# A minibinder against a Coleophoma ACB domain-containing protein

Target, an ACB domain-containing protein from Coleophoma: MAPTLSAEFLKAKEDAKYLAKTPAPADLLDMYAFYRQAVQEPPFESAEKPSKFALKDRAKYSAWEKVVKEGVTPEAAQTKYIDHVEGMKKTYGFDPSREPVLWGAAA

Starting minibinder: NKYKEKLAGLSPEERKKRSKEIYEKAMDSVDDNDPEFILELSDIVSKYAKKNGVDIEDNLVDNMIRAIREYLKTTELSEEERKKFEDTLKYLNQ

The predicted pose of the binder on its target:
Amino acid sequence: MAPTLSAEFLKAKEDAKYLAKTPAPADLLDMYAFYRQAVQEPPFESAEKPSKFALKDRAKYSAWEKVVKEGVTPEAAQTKYIDHVEGMKKTYGFDPSREPVLWGAAA
Amino acid sequence: NKYKEKLAGLSPEERKKRSKEIYEKAMDSVDDNDPEFILELSDIVSKYAKKNGVDIEDNLVDNMIRAIREYLKTTELSEEERKKFEDTLKYLNQ
Repeated sequence: MAPTLSAEFLKAKEDAKYLAKTPAPADLLDMYAFYRQAVQEPPFESAEKPSKFALKDRAKYSAWEKVVKEGVTPEAAQTKYIDHVEGMKKTYGFDPSREPVLWGAAA
Repeated sequence: NKYKEKLAGLSPEERKKRSKEIYEKAMDSVDDNDPEFILELSDIVSKYAKKNGVDIEDNLVDNMIRAIREYLKTTELSEEERKKFEDTLKYLNQ
């Protein structure tokens, strides 16, 4: 059963569209990994491992796998995602009046 | 170039199969627990393809070698980062 997503998590997801500057790739990978672990659609165990030729997808899969191996539960991942987005708002700025940007869709 | 030496004397079909094997073996040697490096590798290959108007998958191993070599020439890297790319070149050139 998919986890219930908190209002704080959903707010963080929306806020992430309005970072004023492009985040560093490492921060985007972490955001993606925490998001996928929090949402569990699909669970990591059901996720398809990407082809060795799809390097970007390999990096995303690897980042998510690392979070799973660290024992981060879906509930903890929601908190990590929220905290990570708040940190990114401080680092990259937050401009809710800008055109929204999907930093790699749901990431 | 050891990659090209490994292909010498092979039929076109054998060269294609061997090139795929070399690529897969090299990528197996890249640390799957280093997503930042994998993403950076993807980025430099994509930028090389766009800049040079090539389909990377045509002559995949050769184009990856060229992309990494150009990146090493044009980018300031820590010793640790540089070694990761140099090791990837070694895997591709074996």

Every structure and outcome here comes from computational prediction, with nothing measured in a lab.

## Helices 2 and 3 and their connecting loop

The first design combines the binder replacements p.Asp32Pro and p.Ser42Gly, and scores below the start. Asp32, in the loop, had a salt bridge to target Arg58 and a backbone hydrogen bond to target Ser62, while Ser42 in helix 3 lay against target Leu55. Proline cannot supply that charge, but the variant has no reliable pose, and neither replacement can be singled out.

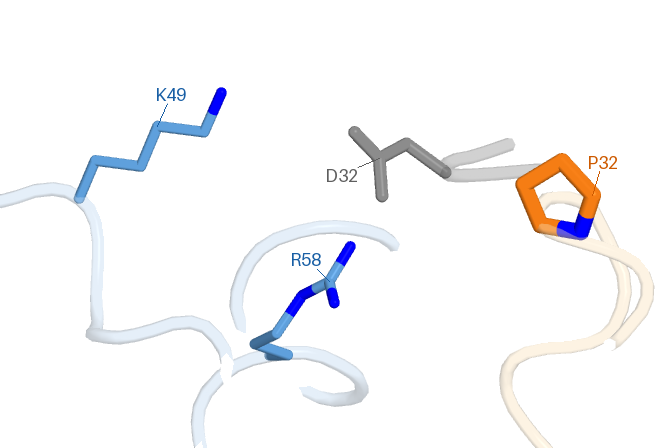
The site of p.Asp32Pro, with the old side chain gray, the new one orange, and target residues Lys49 and Arg58 blue. Only one of the repeated predictions is pictured each time, with dashes for its possible hydrogen bonds; the text counts only contacts that most of the models share.

With p.Asp28Phe, p.Glu36Ser and p.Leu39Met, computed binding goes down. Asp28 in helix 2 paired with target Lys52; in helix 3, Glu36 touched target Ala26, and Leu39 sat among target Pro25, Leu29, Lys56 and Ala59. Losing the salt bridge may matter, though the new placement is too uncertain to tell.

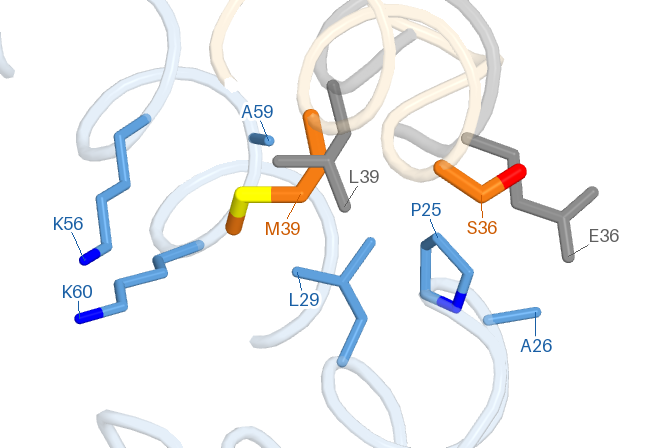
Replacements p.Leu39Met and p.Glu36Ser near target Pro25, Ala26, Leu29 and Lys56.

A design carrying p.Tyr23Arg, p.Glu24Arg and p.Leu41Phe is predicted to bind worse and finds no dependable pose. In helix 2, Tyr23 and Glu24 rested on target Phe53, with Tyr23 also packing against target Lys52 and hydrogen-bonding to its backbone. Leu41 in helix 3 met target Leu55. Arginines plausibly suit this lysine-bearing loop poorly.

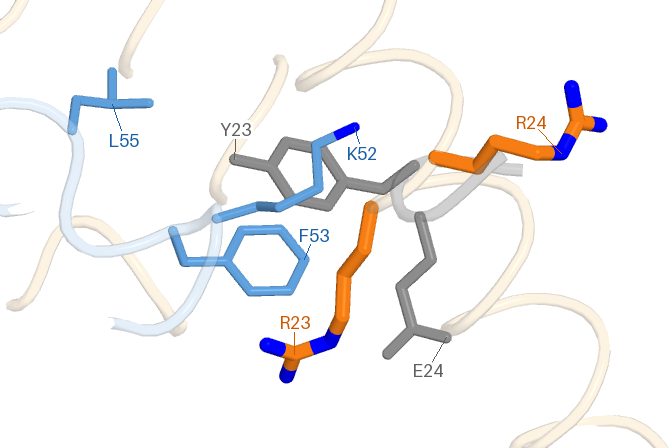
Replacements p.Tyr23Arg and p.Glu24Arg beside target Lys52, Phe53 and Leu55.

On its own, p.Leu39Glu is predicted to destabilize the complex. The docking becomes uncertain, probably because a carboxylate is costly to bury where leucine covered target Pro25, Leu29 and Ala59, even with target Lys56 nearby.

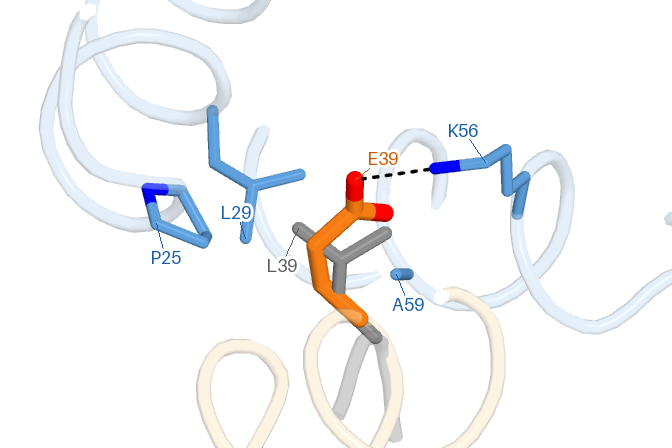
The site of p.Leu39Glu among target Pro25, Leu29, Lys56 and Ala59.

The loop replacement p.Asn33Leu is computed to be unfavorable. Asn33 only grazed target Ser62, Lys66 and Lys69, so its contacts do not explain why the leucine variant lacks a convincing pose.

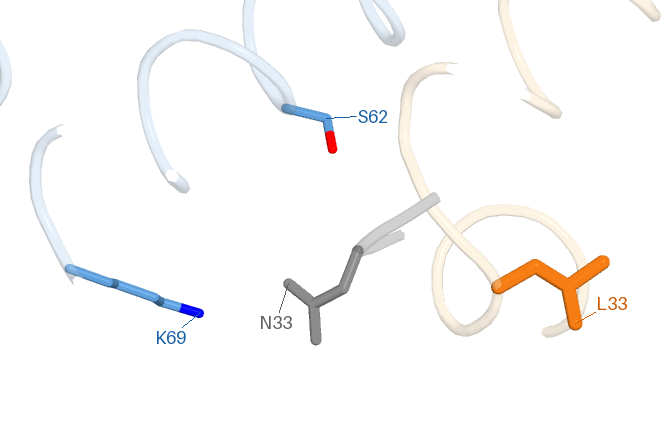
The p.Asn33Leu variant laid onto the earlier pose, near target Ser62 and Lys69.

## Helix 3 and its neighbors

Together, p.Ile38Gln, p.Leu39Met and p.Leu41Ile score below the start, which remains the running best. Ile38 lay across target Leu55 and Ala59, between the binder's other contacts with those residues. A polar amide may fit this greasy surface badly, but no clear pose emerges to test that.

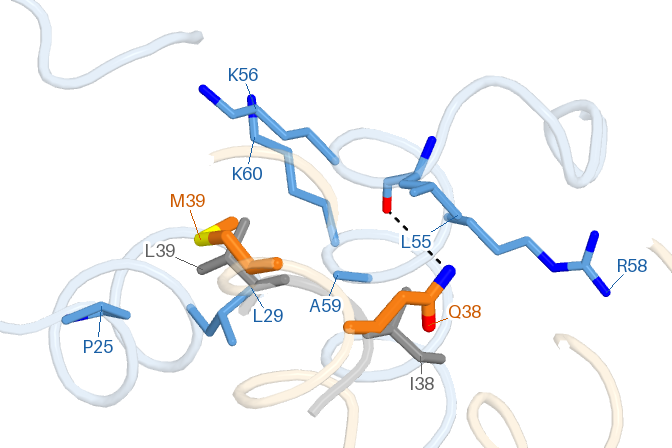
Replacements p.Leu39Met and p.Ile38Gln near target Leu29, Leu55, Lys56 and Ala59.

The pair p.Glu36Val and p.Leu39Tyr is predicted to stabilize the complex greatly, and becomes the running best. Val36 keeps the contact with target Ala26, and Tyr39 keeps leucine's partners. Target Lys56 gains packing from binder Ser42 and a salt bridge from binder Asp43, while binder Met27 slips off target Lys52. Valine probably suits the alanine better than a charged group does, and the ring may fill its site more fully, but the credit is shared.

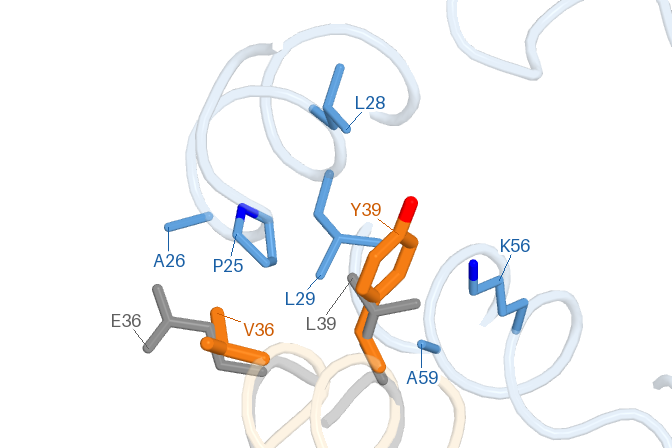
Replacements p.Leu39Tyr and p.Glu36Val by target Pro25, Ala26, Leu29 and Lys56.

Adding p.Lys20Met, p.Pro35Tyr and p.Val36Trp sends computed binding sharply down, leaving no trustworthy pose. Lys20 in helix 2 leaned on target Phe53. Pro35, at the start of helix 3, fitted against target Ala59, Ser62, Ala63 and Lys66. Large rings there and in place of Val36 may crowd a close approach.

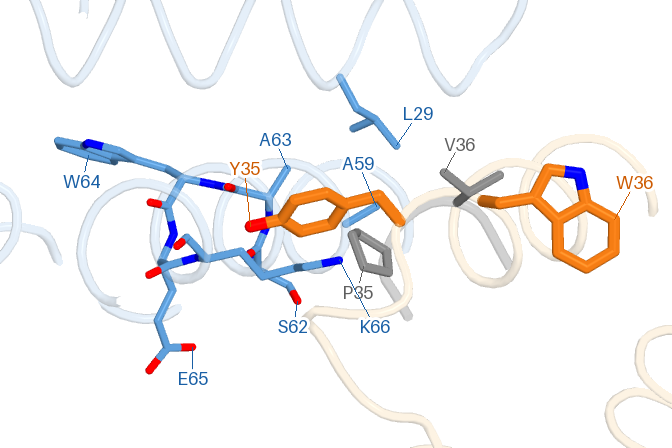
Replacements p.Pro35Tyr and p.Val36Trp laid onto the earlier pose, near target Leu29, Ala59, Ser62 and Ala63.

## Helix 2 and the start of helix 3

The single replacement p.Met27Tyr, in helix 2, scores above the running best and is carried forward. Methionine only brushed target Leu55 and Arg58. Tyrosine packs against both, reaches target Lys52 and hydrogen-bonds to Arg58. Its broad ring seems well suited to lying along the hydrocarbon stems of lysine and arginine.

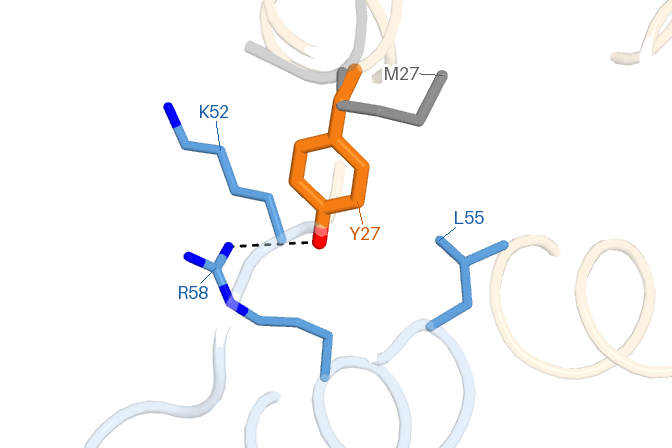
The site of p.Met27Tyr between target Lys52, Leu55 and Arg58.

With p.Tyr23Phe, the design is predicted to bind worse. The ring still meets target Lys52 and Phe53, and now Leu55, but the hydrogen bond to the Lys52 backbone goes with the hydroxyl. Binder Tyr27 and Asp32 also lose their hydrogen bonds to target Arg58 and Ser62, suggesting that this hydroxyl helps position the wider interface.

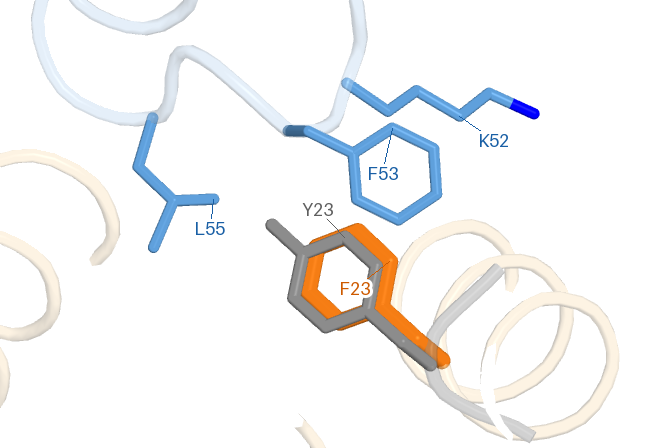
The site of p.Tyr23Phe beside target Lys52, Phe53 and Leu55.

Combining p.Lys20Phe, p.Pro35Gly and p.Leu41Gln is computed to be strongly unfavorable, and the binder cannot be placed with confidence. Glycine offers target Ala59 and Ala63 no side chain and may loosen helix 3, while glutamine makes the contact with target Leu55 polar. The ring introduced near target Phe53 could also contribute.

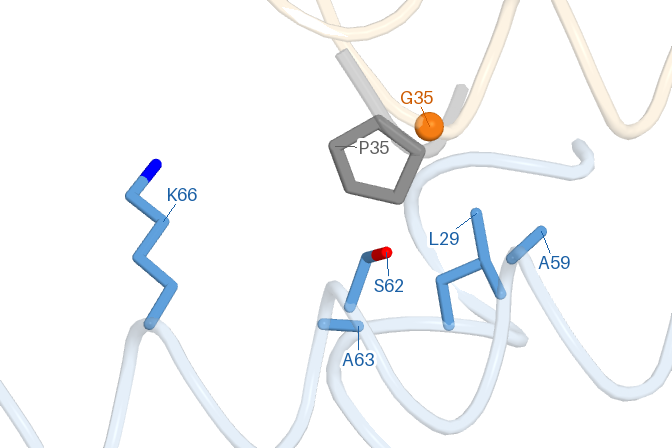
The site of p.Pro35Gly near target Ala59, Ser62, Ala63 and Lys66.

Computed binding goes up with p.Lys20Arg, p.Pro35Ala and p.Leu60Ile, and all three join the running best. Arg20 stays on target Phe53, whereas Ile60 in helix 4 touches it more lightly than leucine did. Ala35 keeps target Ala59 and Ala63 but releases Ser62 and Lys66, and binder Asp32 gains a salt bridge to target Lys49. A small, helix-friendly alanine may let the neighboring loop settle, although its effect is not isolated.

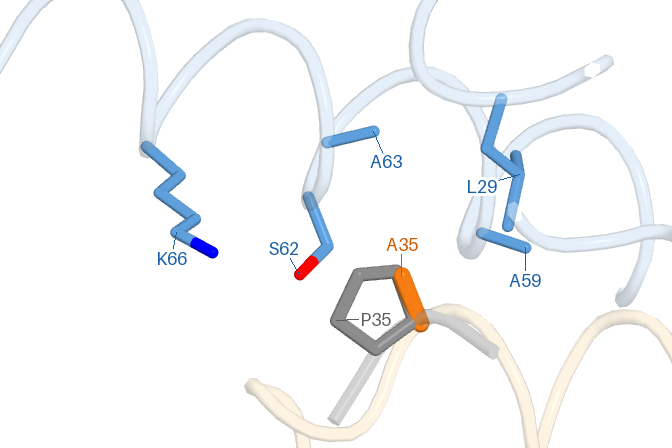
The site of p.Pro35Ala near target Ala59, Ser62, Ala63 and Lys66.

## The aromatic contacts

A design with p.Tyr23Phe and p.Tyr39Ile scores far below the running best and has no credible pose. It removes the hydroxyl that was already missed at binder position 23, and shortens a side chain spanning target Pro25, Leu28, Leu29, Lys56 and Ala59. Isoleucine probably covers that site less well.

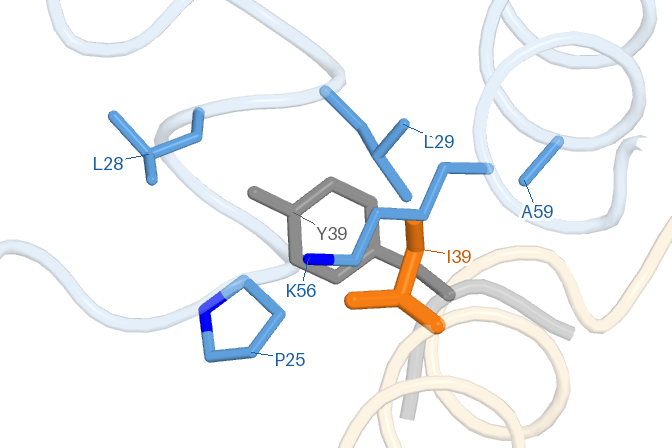
The site of p.Tyr39Ile among target Pro25, Leu28, Leu29, Lys56 and Ala59.

The set p.Glu24Gln, p.Ile38Val and p.Tyr39Trp is predicted to destabilize the complex severely. Gln24 hardly reaches target Phe53, while Val38 retains target Leu55 and Ala59. Trp39 extends to target Tyr32 and Lys60 but loses Leu28, and binder Ala35 comes off target Ala63. The larger ring may pry the helix away, though the other replacements could share the blame.

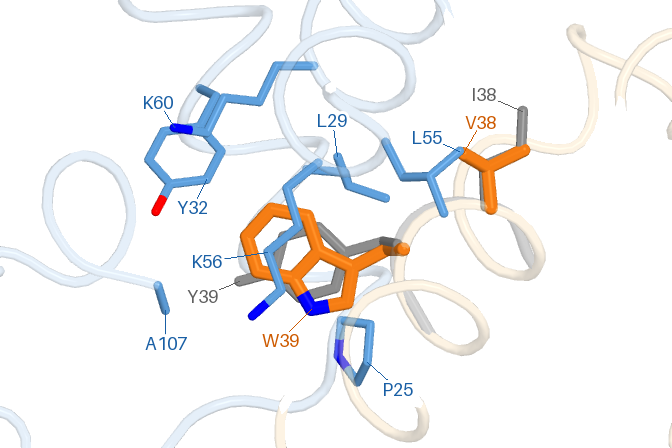
Replacements p.Tyr39Trp and p.Ile38Val near target Pro25, Leu29, Tyr32, Leu55 and Lys60.

Reverting with p.Arg20Lys and p.Tyr27Met lowers computed binding. Lys20 still rests on target Phe53, but Met27 merely skims target Lys52, Leu55 and Arg58. The missing ring is the likelier cause, given its earlier benefit alone.

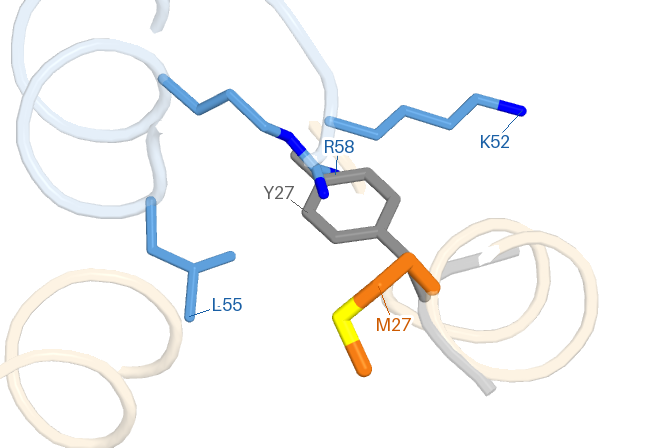
The site of p.Tyr27Met beside target Lys52, Leu55 and Arg58.

With p.Tyr27Ser alone, the design is predicted to bind much worse. Serine hydrogen-bonds to target Arg58 and the backbone of target Lys52, yet the ring's packing disappears. Binder Tyr23 also stops packing on Lys52, and binder Asp32 loses target Lys49. Hydrogen bonds apparently cannot substitute for bulk here.

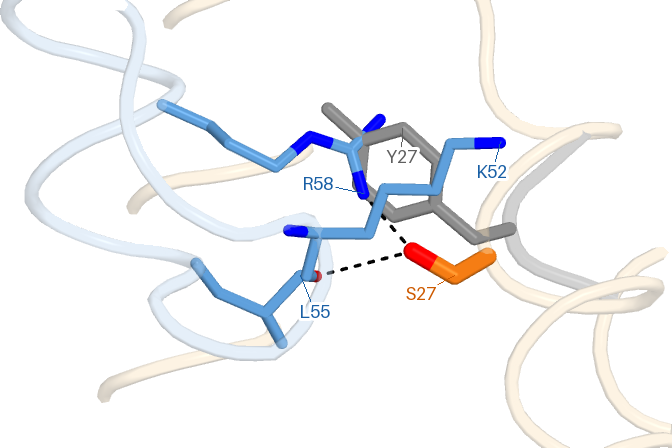
The site of p.Tyr27Ser beside target Lys52, Leu55 and Arg58.

## Around target Lys56 and Lys52

The combination p.Ser29Gly, p.Ser42Gly and p.Ser46Asp is computed to be favorable and becomes the running best. Binder position 29, in helix 2, makes no steady target contact either way, and Gly42 eases away from target Leu55 and Lys56. Further along helix 3, Asp46 forms a salt bridge to Lys56 where serine had no lasting partner, and binder Asp43 now packs against that lysine too. The added charge pairing is a plausible, though unseparated, source of the gain.

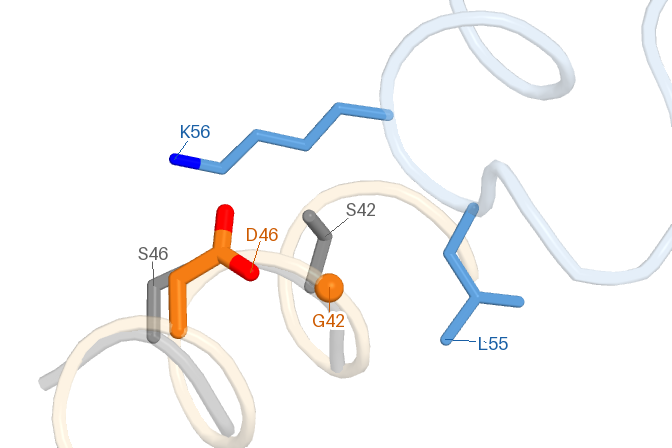
Replacements p.Ser42Gly and p.Ser46Asp near target Leu55 and Lys56.

A design with p.Glu13Ala, p.Tyr23Phe and p.Tyr27Met scores below the running best. Binder position 13, in helix 2, has no steady partner before or after. Phe23 retains only target Phe53, Met27 just grazes target Leu55 and Arg58, and binder Asp32 loses target Lys49. Both former tyrosine positions let go of target Lys52, which probably explains the decline.

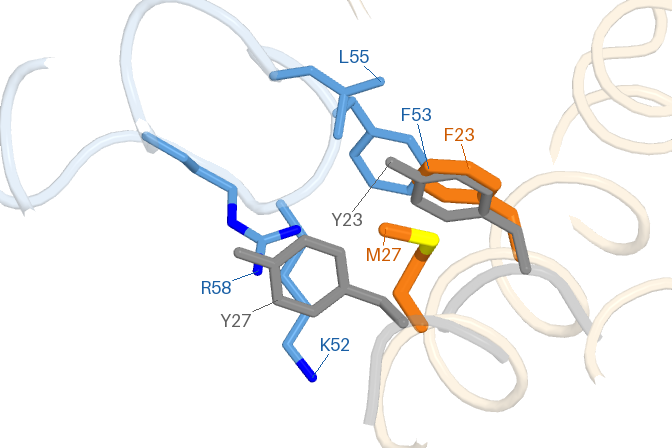
Replacements p.Tyr23Phe and p.Tyr27Met near target Lys52, Phe53, Leu55 and Arg58.

## The whole interface

The best design overall carries p.Lys20Arg, p.Met27Tyr, p.Ser29Gly, p.Pro35Ala, p.Glu36Val, p.Leu39Tyr, p.Ser42Gly, p.Ser46Asp and p.Leu60Ile. It is predicted to bind far better than the start, with a confidently modelled interface.

Final sequence: NKYKEKLAGLSPEERKKRSREIYEKAYDGVDDNDAVFIYELGDIVDKYAKKNGVDIEDNIVDNMIRAIREYLKTTELSEEERKKFEDTLKYLNQ

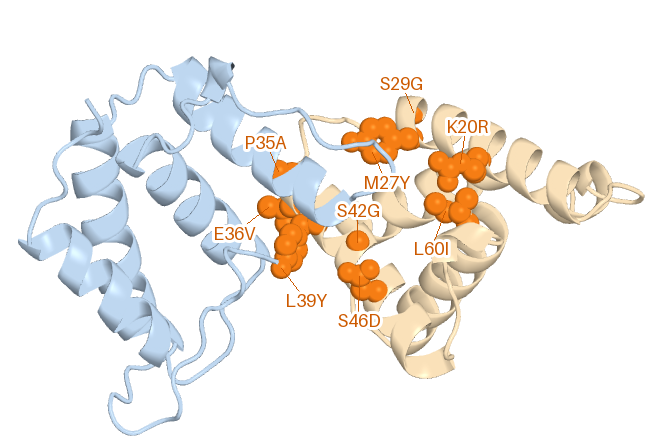
The final complex, with the target pale blue, the binder pale orange and side chains that differ from the start as orange spheres.

The predictions favor tyrosines at binder positions 23, 27 and 39. Tyr23 supplies a hydroxyl to the target's Lys52 backbone, Tyr27 spreads a ring over target Lys52, Leu55 and Arg58, and Tyr39 covers target Pro25, Leu29, Lys56 and Ala59. Compact nonpolar side chains at binder positions 35, 36 and 38 suit target Ala26, Leu55, Ala59 and Ala63, while binder Arg20, Glu24 and Ile60 surround target Phe53.

The target's positive charges are met by binder aspartates: Asp28 for Lys52, Asp32 for Lys49 and Arg58, and Asp43 and Asp46 for Lys56.

Single replacements argue against removing the hydroxyl at binder position 23, losing the ring at 27, placing leucine at 33 or burying an acid at 39. More tentatively, since they come only in combinations, the predictions disfavor large rings at binder positions 35 and 36, glycine at 35, glutamine at 38 or 41, and isoleucine or tryptophan at 39.